The target was plasmid stabilization protein from Micrococcales.

Target sequence: MPRPLRTTEYTILLANRAAEQGWRDVVATQRNAVAAAWDRLTTDPLTEDLACHALRGELGVVTHSGRQWVRRQFELKRGARIWSTVDEETRTVHVLAVHTHHLNATK

Starting antibody Fv, with each chain numbered sequentially: VH: EVQLVQSGAEVKKPGESLKISCKGSGYNFTNYSIGWVRQMPGKGLEWMGIIDEKFELIRYSPSFQGQVTISADKSITTAYLQWSSLKASDTAMYYCARTMKTRRSSTLALWGQGTLVTVSS VL: DIVMTQTPLSSPVTLGQPASISCRSSQSLVNSQGVNRLSWLQQRPGQPPRLLIYEASNRASGVPDRFSGSGAGTDFTLKISRVEAEDVGVYYCMQTLSETITFGGGTKVEIK

Predicted structure:
């Protein structure tokens, strides 16, 4: 049973089956890095740093649930990346993709 | 008091190794990244790379990739810049800088006092 | 790499008079949240750099209000409304939009 969330914490939602599979894959190979990413995304998903930031350019905007959102990236080891959007109103981090290797478009 | 304190000036010969340090104090070390910046005598600033110890991410400037090693030891809140074989052209002032982060941006905000490295025959 | 170009290279200024420094980037510094990822640094003689301005126009803590930043996209300006003796030094713009941080070449402010 997951622990109760603190009032300041965000819920993480894996938004599609590809994101669910990618999440399982990185947990299998980088458990500690994913745990650190989870802690960060649930407590402070919007602060900008090397690991966690808004994407730039064309990648920085994504449409889902009928709205445009800022796409954010969380960088894991070995080129793996979590792509997400943050809904402050519902306190939800929507994980849209988990890439298990480097993507040329993120450079 | 929040500060970065760098190791002292170094005088070295070409071919020698060197590891200089940047100790952070007064803040939670793993919550911020540490960047390294070179300033050659009479010249401007050059970003060398940055480390995030919590997430074990290191990024180098293309100009410095393979030329230096950036590392950190969170148990003593210290970041390092390291050469395996110094060249005379490595003579410069080296700064460490900690990020400042907001919901909107990140930038190099808190700077160490600098470490002068002199490499000469 | 994003190229940052500063002008002028040197700005001799009479005490109490304004100074203005320009920085241009080779591409827009606006991120997907609409924020200009541009900072200004001051380096007094013999001292480390000091953050003056972040996000193009926000003064860092402890920076006097005679320093102001403006601009957007690719064109940015740092102004010192009334130059004081302690303002002598080199000023750099810095972009943190890309994974590779880059600096302008610097502008030396000196008293004439």
């Amino acid at each position: 049973m997951p622990r109760p969330l603190r009032t300041t914490e965000y819920t993480i939602l894996l938004a599609n089956r590809a994101a669910e599979q990618g999440w399982r894959d990185v947990v299998a190979t980088q458990r500690n890095a994913v745990a650190a990413a989870w802690d960060r995304l649930t407590t402070d998903p919007l602060t900008e740093d090397l690991a966690c930031h808004a994407l730039r350019g064309e990648l920085g905007v994504v449409t889902h649930s009928g709205r445009q959102w800022v796409r954010r990236q969380f960088e894991l080891k070995r080129g793996a990346r979590i792509w997400s959007t943050v809904d402050e109103e519902t306190r939800t981090v929507h994980v849209l993709a988990v890439h298990t290797h480097h993507l040329n478009a993120t450079k | 008091e929040v500060q970065l304190v760098q190791s002292g000036a170094e005088v070295k010969k070409p071919g020698e190794s060197l590891k200089i340090s940047c100790k952070g104090s007064g803040y939670n070390f793993t919550n911020y990244s540490i960047g390294w910046v070179r300033q050659m005598p009479g010249k401007g600033l050059e970003w060398m790379g940055i480390i995030d110890e919590k997430f074990e991410l290191i990024r180098y400037s293309p100009s410095f990739q393979g030329q230096v090693t950036i590392s950190a030891d969170k148990s003593i809140t210290t970041a390092y810049l390291q050469w395996s074989s110094l060249k005379a052209s490595d003579t410069a002032m080296y700064y460490c800088a900690r990020t400042m982060k907001t919901r909107r941006s990140s930038t190099l905000a808190l700077w160490g006092q600098g470490t002068l490295v002199t490499v000469s025959s | 790499d994003i190229v940052m170009t500063q002008t002028p290279l040197s700005s001799p200024v009479t005490l109490g008079q304004p100074a203005s420094i320009s920085c241009r980037s080779s591409q827009s510094l606006v991120n997907s949240q609409g924020v200009n990822r541009l900072s200004w640094l001051q380096q007094r003689p013999g001292q480390p750099p000091r953050l003056l301005i972040y996000e193009a126009s926000n003064r860092a803590s402890g920076v006097p209000d005679r320093f102001s930043g403006s601009g957007a996209g690719t064109d940015f300006t740092l102004k010192i409304s009334r130059v004081e003796a302690e303002d002598v030094g080199v000023y750099y713009c810095m972009q943190t939009l890309s994974e590779t941080i880059t600096f302008g070449g610097g502008t030396k402010v000196e008293i004439k």

All structures and binding outcomes here came from computation, and none was measured.

## Variant 1: VH K101G

Introduced into CDR-H3, VH K101G lowered the predicted affinity relative to the starting design. The lysine had lain against target T47 and formed a salt bridge with target D49. Glycine can do neither, and no reliable bound model emerged. Those contacts probably outweighed any repulsion from nearby target R40.

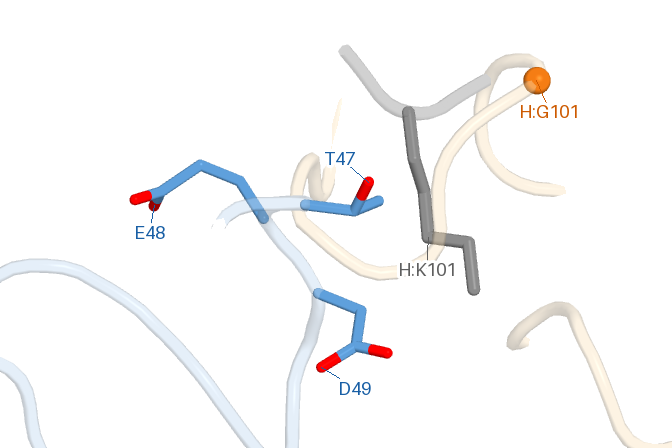
VH K101G overlaid on the earlier pose, with the old side chain gray, the new residue orange, and target T47, E48 and D49 blue. Here and below, any dashes link polar atoms that lie close in one sampled model; the description keeps to bonds found in a majority of the models.

## Variant 2: VL Q33E and S98D

With VL Q33E and S98D introduced, predicted affinity held roughly steady, so the starting design remained the current lead. In CDR-L1, VL E33 kept contact with target V70, lost A54 and gained a salt bridge to R72. In CDR-L3, VL D98 rested against target R56, which serine had only grazed. These new contacts brought no clear net benefit.

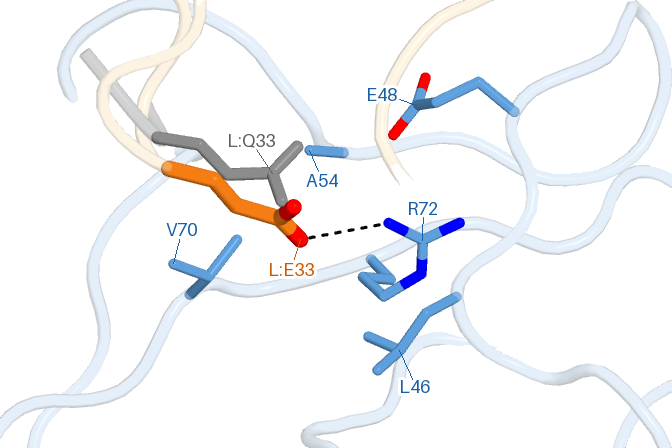
VL Q33E with target A54, V70 and R72.

## Variant 3: VH L57I

For the VH L57I variant, modelled affinity fell relative to the current lead. This CDR-H2 leucine had fitted against target L50, A51 and E75, whereas isoleucine left the binding mode uncertain. Isoleucine is similarly hydrophobic but branches closer to the backbone, so shape probably mattered.

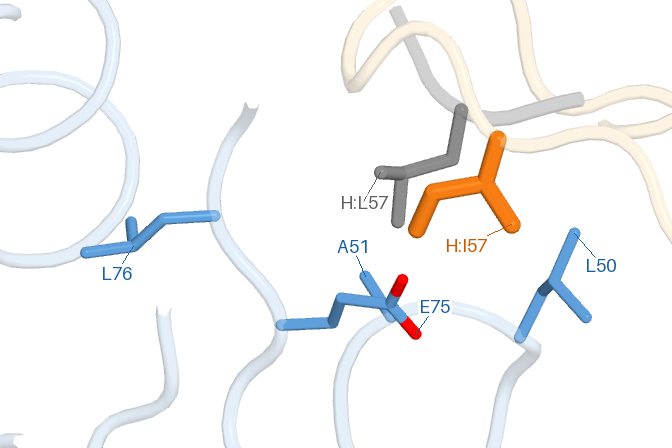
VH L57I with target L50, A51 and E75.

## Variant 4: VH R59D

Against the current lead, VH R59D lost on predicted affinity. The CDR-H2 arginine had touched target L50 and paired with target E75. The variant had no dependable pose, but a short, negative side chain would be expected to suit both neighbours poorly.

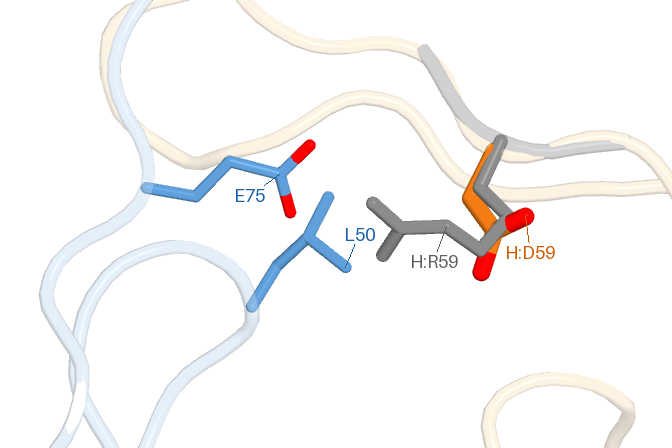
VH R59D overlaid on the earlier pose, with target L50 and E75.

## Variant 5: VH R59V

Compared with the current lead, the binder carrying VH R59V showed a loss of computed affinity and could not be placed confidently. Valine avoids aspartate's negative charge, yet it also fell short, suggesting that the position needed arginine's reach, its positive charge or both.

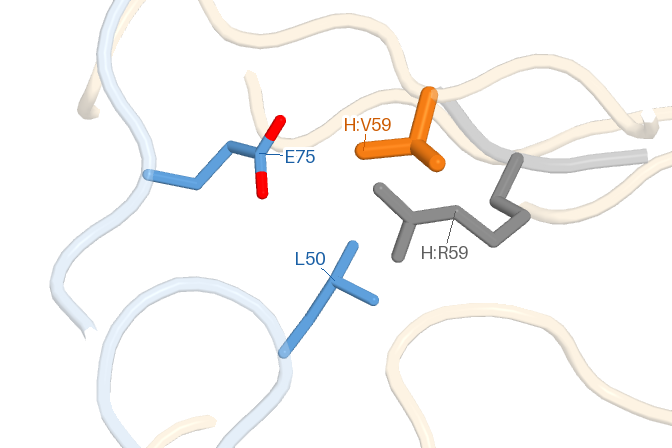
VH R59V with target L50 and E75.

## Variant 6: VL Q33N and E99Y

Introduced together, VL Q33N and E99Y improved predicted affinity, and this variant became the current lead. In CDR-L3, VL E99 had only brushed target T106, while tyrosine lay against target D49 and L50 and hydrogen bonded to their backbone. A neutral aromatic plausibly suited this acidic loop better than glutamate. Meanwhile, the shorter VL N33 gave up target A54 and only skimmed E48 and V70. The gain could not be assigned to either mutation alone.

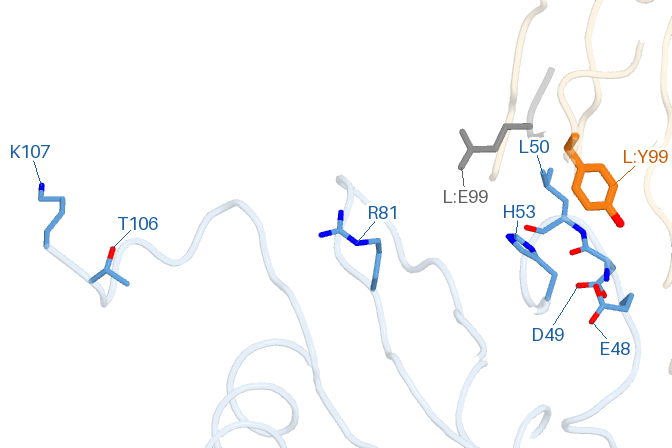
VL E99Y with target D49, L50 and T106.

## Variant 7: VH S33E

With VH S33E introduced in CDR-H1, predicted affinity rose sharply, and the mutation was carried forward. Serine had scarcely reached target L50, but glutamate leaned on it and hydrogen bonded to its backbone. CDR-H2 also settled in: VH K54 met target A36, and VH F55 added target A33 and L76. The new carboxylate sat near target D49, although VH D52 no longer did. The improved fit apparently outweighed any repulsion.

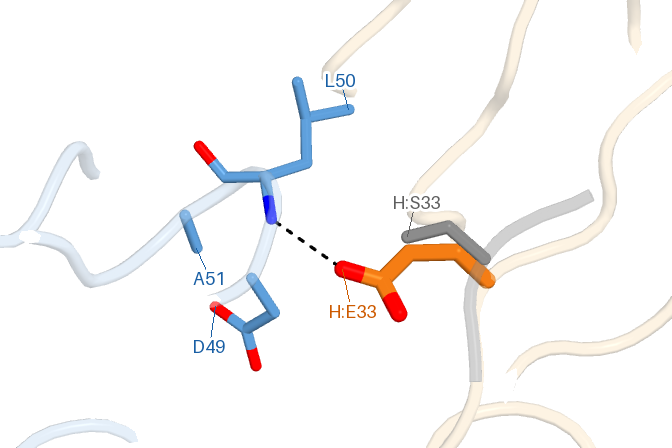
VH S33E with target D49, L50 and A51.

## Variant 8: VH F55M

For VH F55M, computed affinity fell far below that of the current lead. Phenylalanine had covered a hydrophobic patch of target A33, A36, A51, F74 and L76. Methionine kept the last three but lost both helical alanines, and VH K54 also left target A36. A flexible chain seemed a poor substitute for the broad ring, despite a new salt bridge between VH R103 and target E88.

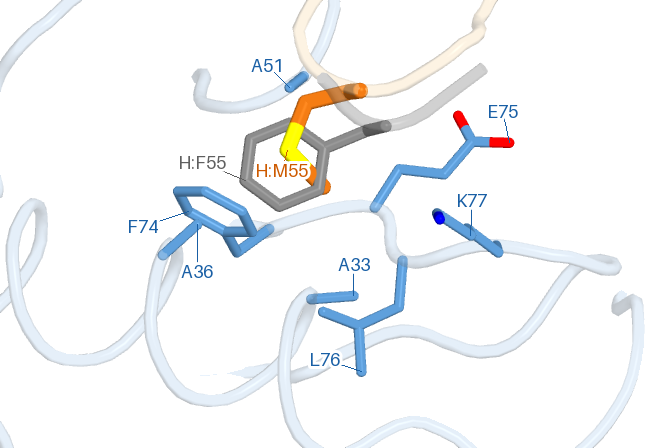
VH F55M with target A33, A36, A51, F74 and L76.

## Variant 9: VH F55W

Against the current lead, VH F55W lost heavily on predicted affinity. Tryptophan reached target R40 but gave up A33 and L76, while VH K54 and E56 lost their packing against target A36 and K77, respectively. The larger ring probably shifted the loop. Taken with methionine, this suggested a patch that favored phenylalanine's particular size and shape.

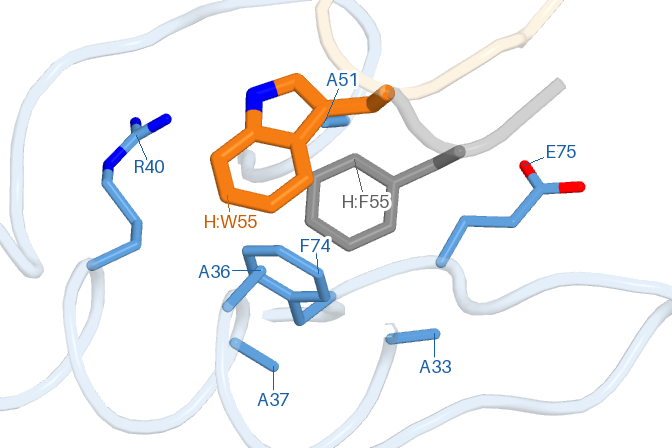
VH F55W with target A33, A36, R40, A51 and F74.

## Variant 10: VH R103V and VL S32M

Compared with the current lead, the binder carrying VH R103V and VL S32M showed a large loss of modelled affinity. VH R103 had made a backbone hydrogen bond with target T47, and VL S32 had sat against target V70. Valine might have distorted CDR-H3, or methionine might have crowded CDR-L1, but with two mutations and no trustworthy pose, the cause stayed unresolved.

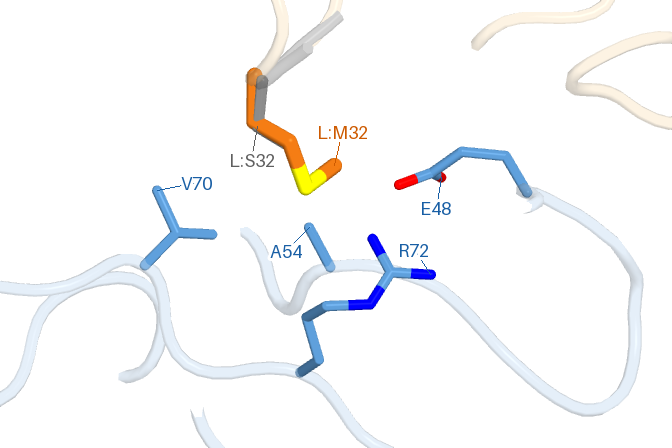
VL S32M overlaid on the earlier pose, with target E48, A54, V70 and R72.

## Variant 11: VL S98E

Introduced into CDR-L3, VL S98E improved predicted affinity and joined the current lead. Serine had made no lasting contact, whereas glutamate lay along target R56 and formed a salt bridge with it. Elsewhere, VH R104 and VL N33 gained packing against target L46, and VH S106 gained a backbone hydrogen bond with target E48. Glutamate's length may have allowed the pairing that aspartate missed in variant 2, although that variant had a different background and a second mutation.

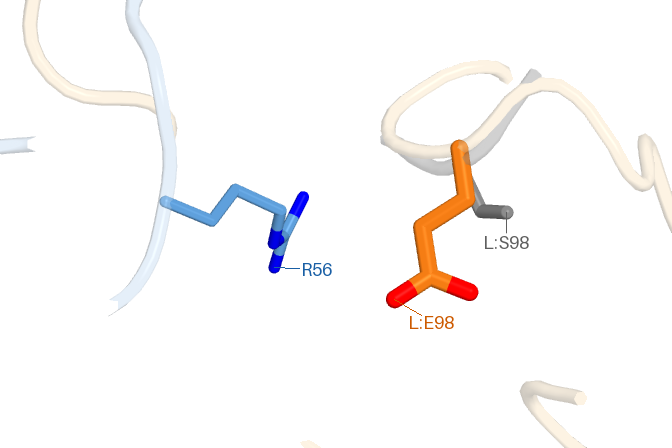
VL S98E with target R56.

## Variant 12: VL S32D and N33Q

With VL S32D and N33Q introduced, expected affinity fell steeply from the current lead. VL S32 had hydrogen bonded to target E48, and aspartate replaced that bond with a likely repulsion. VL Q33 retained the contacts with target L46, but VH R104 lost its packing there, and VH S106 lost its bonds to target E48. Either mutation could have unsettled CDR-H3.

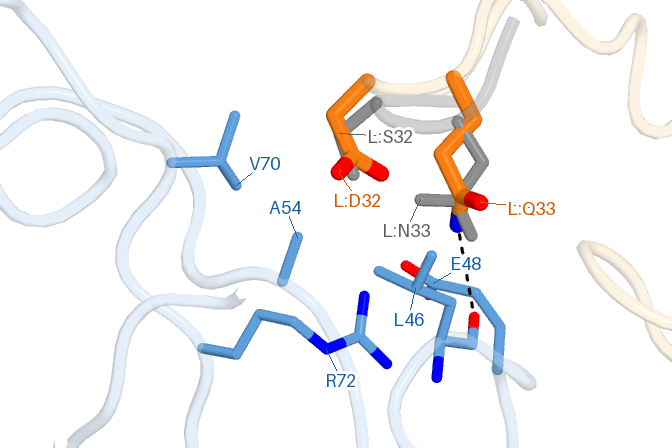
VL S32D and N33Q with target L46, E48, A54 and V70.

## Variant 13: VH A109G

For VH A109G, predicted affinity fell relative to the current lead. Neither residue at this CDR-H3 position steadily touched the target, so direct contacts did not explain the result. Added flexibility may have altered the overall seating, since VH F55 traded target A33 and L76 for R40, and VH K54 lost target A36.

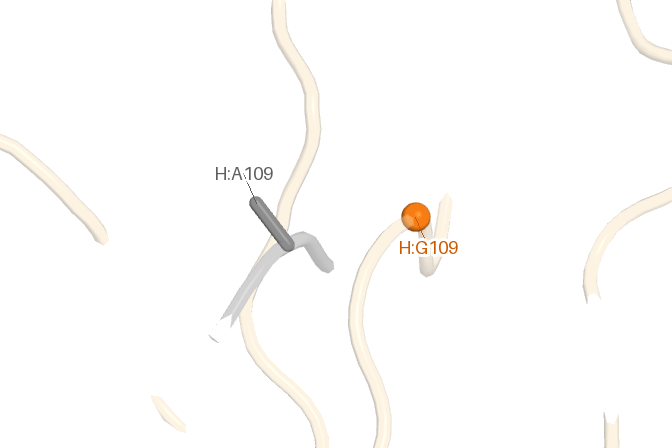
VH A109G, with no target residue close enough to draw.

## Variant 14: VL N33Q

Against the current lead, VL N33Q alone lost by a wide margin on computed affinity. Asparagine had contacted target L46 and bonded to its backbone, while the longer glutamine lay against target V70 instead. VH R104 lost packing against target L46, and VH S106 and VL N31 each lost a contact with target E48. This reversion was therefore costly even without VL S32D, probably because the shorter amide fitted the surrounding network.

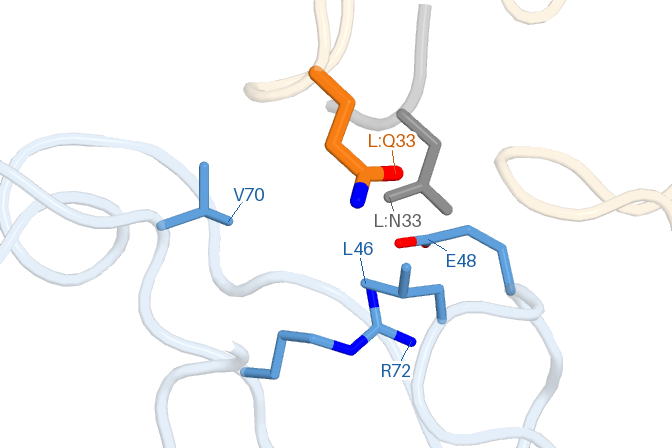
VL N33Q with target L46, E48 and V70.

## Variant 15: VH S106K

Compared with the current lead, the binder carrying VH S106K showed a major loss of predicted affinity. Serine had hydrogen bonded to the backbone of target E48. Lysine instead touched target T47 and paired with D49, close to the positive R40. VH K101, T102 and R103 all lost contacts with target T47, so the salt bridge apparently came at the expense of CDR-H3's fit.

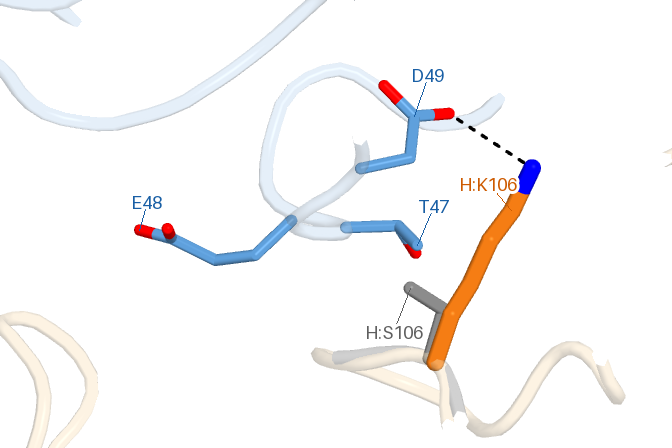
VH S106K with target T47, E48 and D49.

## Variant 16: VH R59D

Introduced into the current lead, VH R59D severely compromised predicted affinity and again gave no convincing pose. By then, the arginine contacted only target L50, with no salt bridge to E75. Its value therefore seemed to extend beyond that pairing, perhaps to its long aliphatic stem or its charge near an acidic surface.

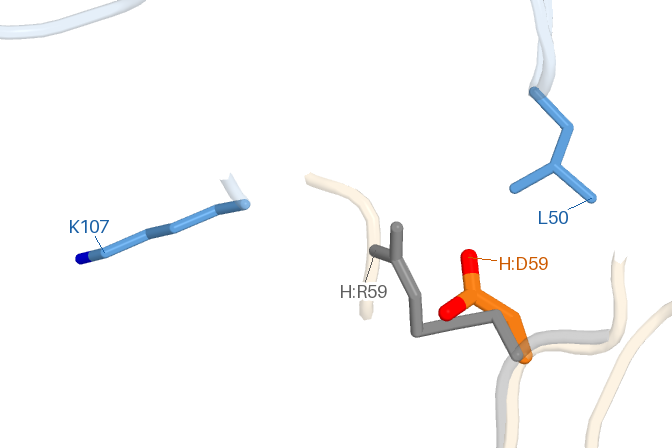
VH R59D overlaid on the earlier pose, with target L50 and K107.

The best design was variant 11, which carried VH S33E and VL Q33N, S98E and E99Y. It had a confidently modelled interface and far better predicted affinity than the start.

Final sequence: VH: EVQLVQSGAEVKKPGESLKISCKGSGYNFTNYEIGWVRQMPGKGLEWMGIIDEKFELIRYSPSFQGQVTISADKSITTAYLQWSSLKASDTAMYYCARTMKTRRSSTLALWGQGTLVTVSS VL: DIVMTQTPLSSPVTLGQPASISCRSSQSLVNSNGVNRLSWLQQRPGQPPRLLIYEASNRASGVPDRFSGSGAGTDFTLKISRVEAEDVGVYYCMQTLEYTITFGGGTKVEIK

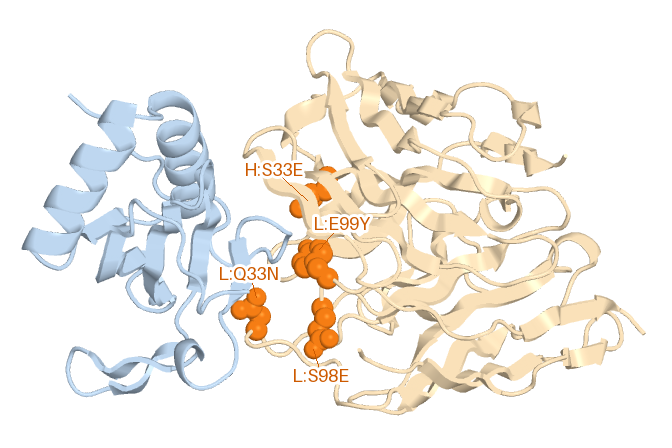
The final complex, with the target pale blue, the binder pale orange and the side chains that differ from the start as orange spheres.

Overall, the predictions favored a close fit around the target loop from L46 to L50. Target L50 was best surrounded by glutamate at VH 33, leucine at VH 57, arginine at VH 59 and tyrosine at VL 99, though the tyrosine was never tested alone. Small polar residues at VH 106, VL 32 and VL 33 suited the hydrogen bonds to target L46 and E48, and phenylalanine at VH 55 suited the neighbouring hydrophobic patch. Long charged side chains were favored at VH K101, facing target D49, and at VL E98, facing target R56.

The predictions disfavored reshaping VH F55 or L57, shortening VH R59, lengthening VL N33, placing glycine at VH 101 or 109, and trading CDR-H3's backbone hydrogen bonds for an extra salt bridge.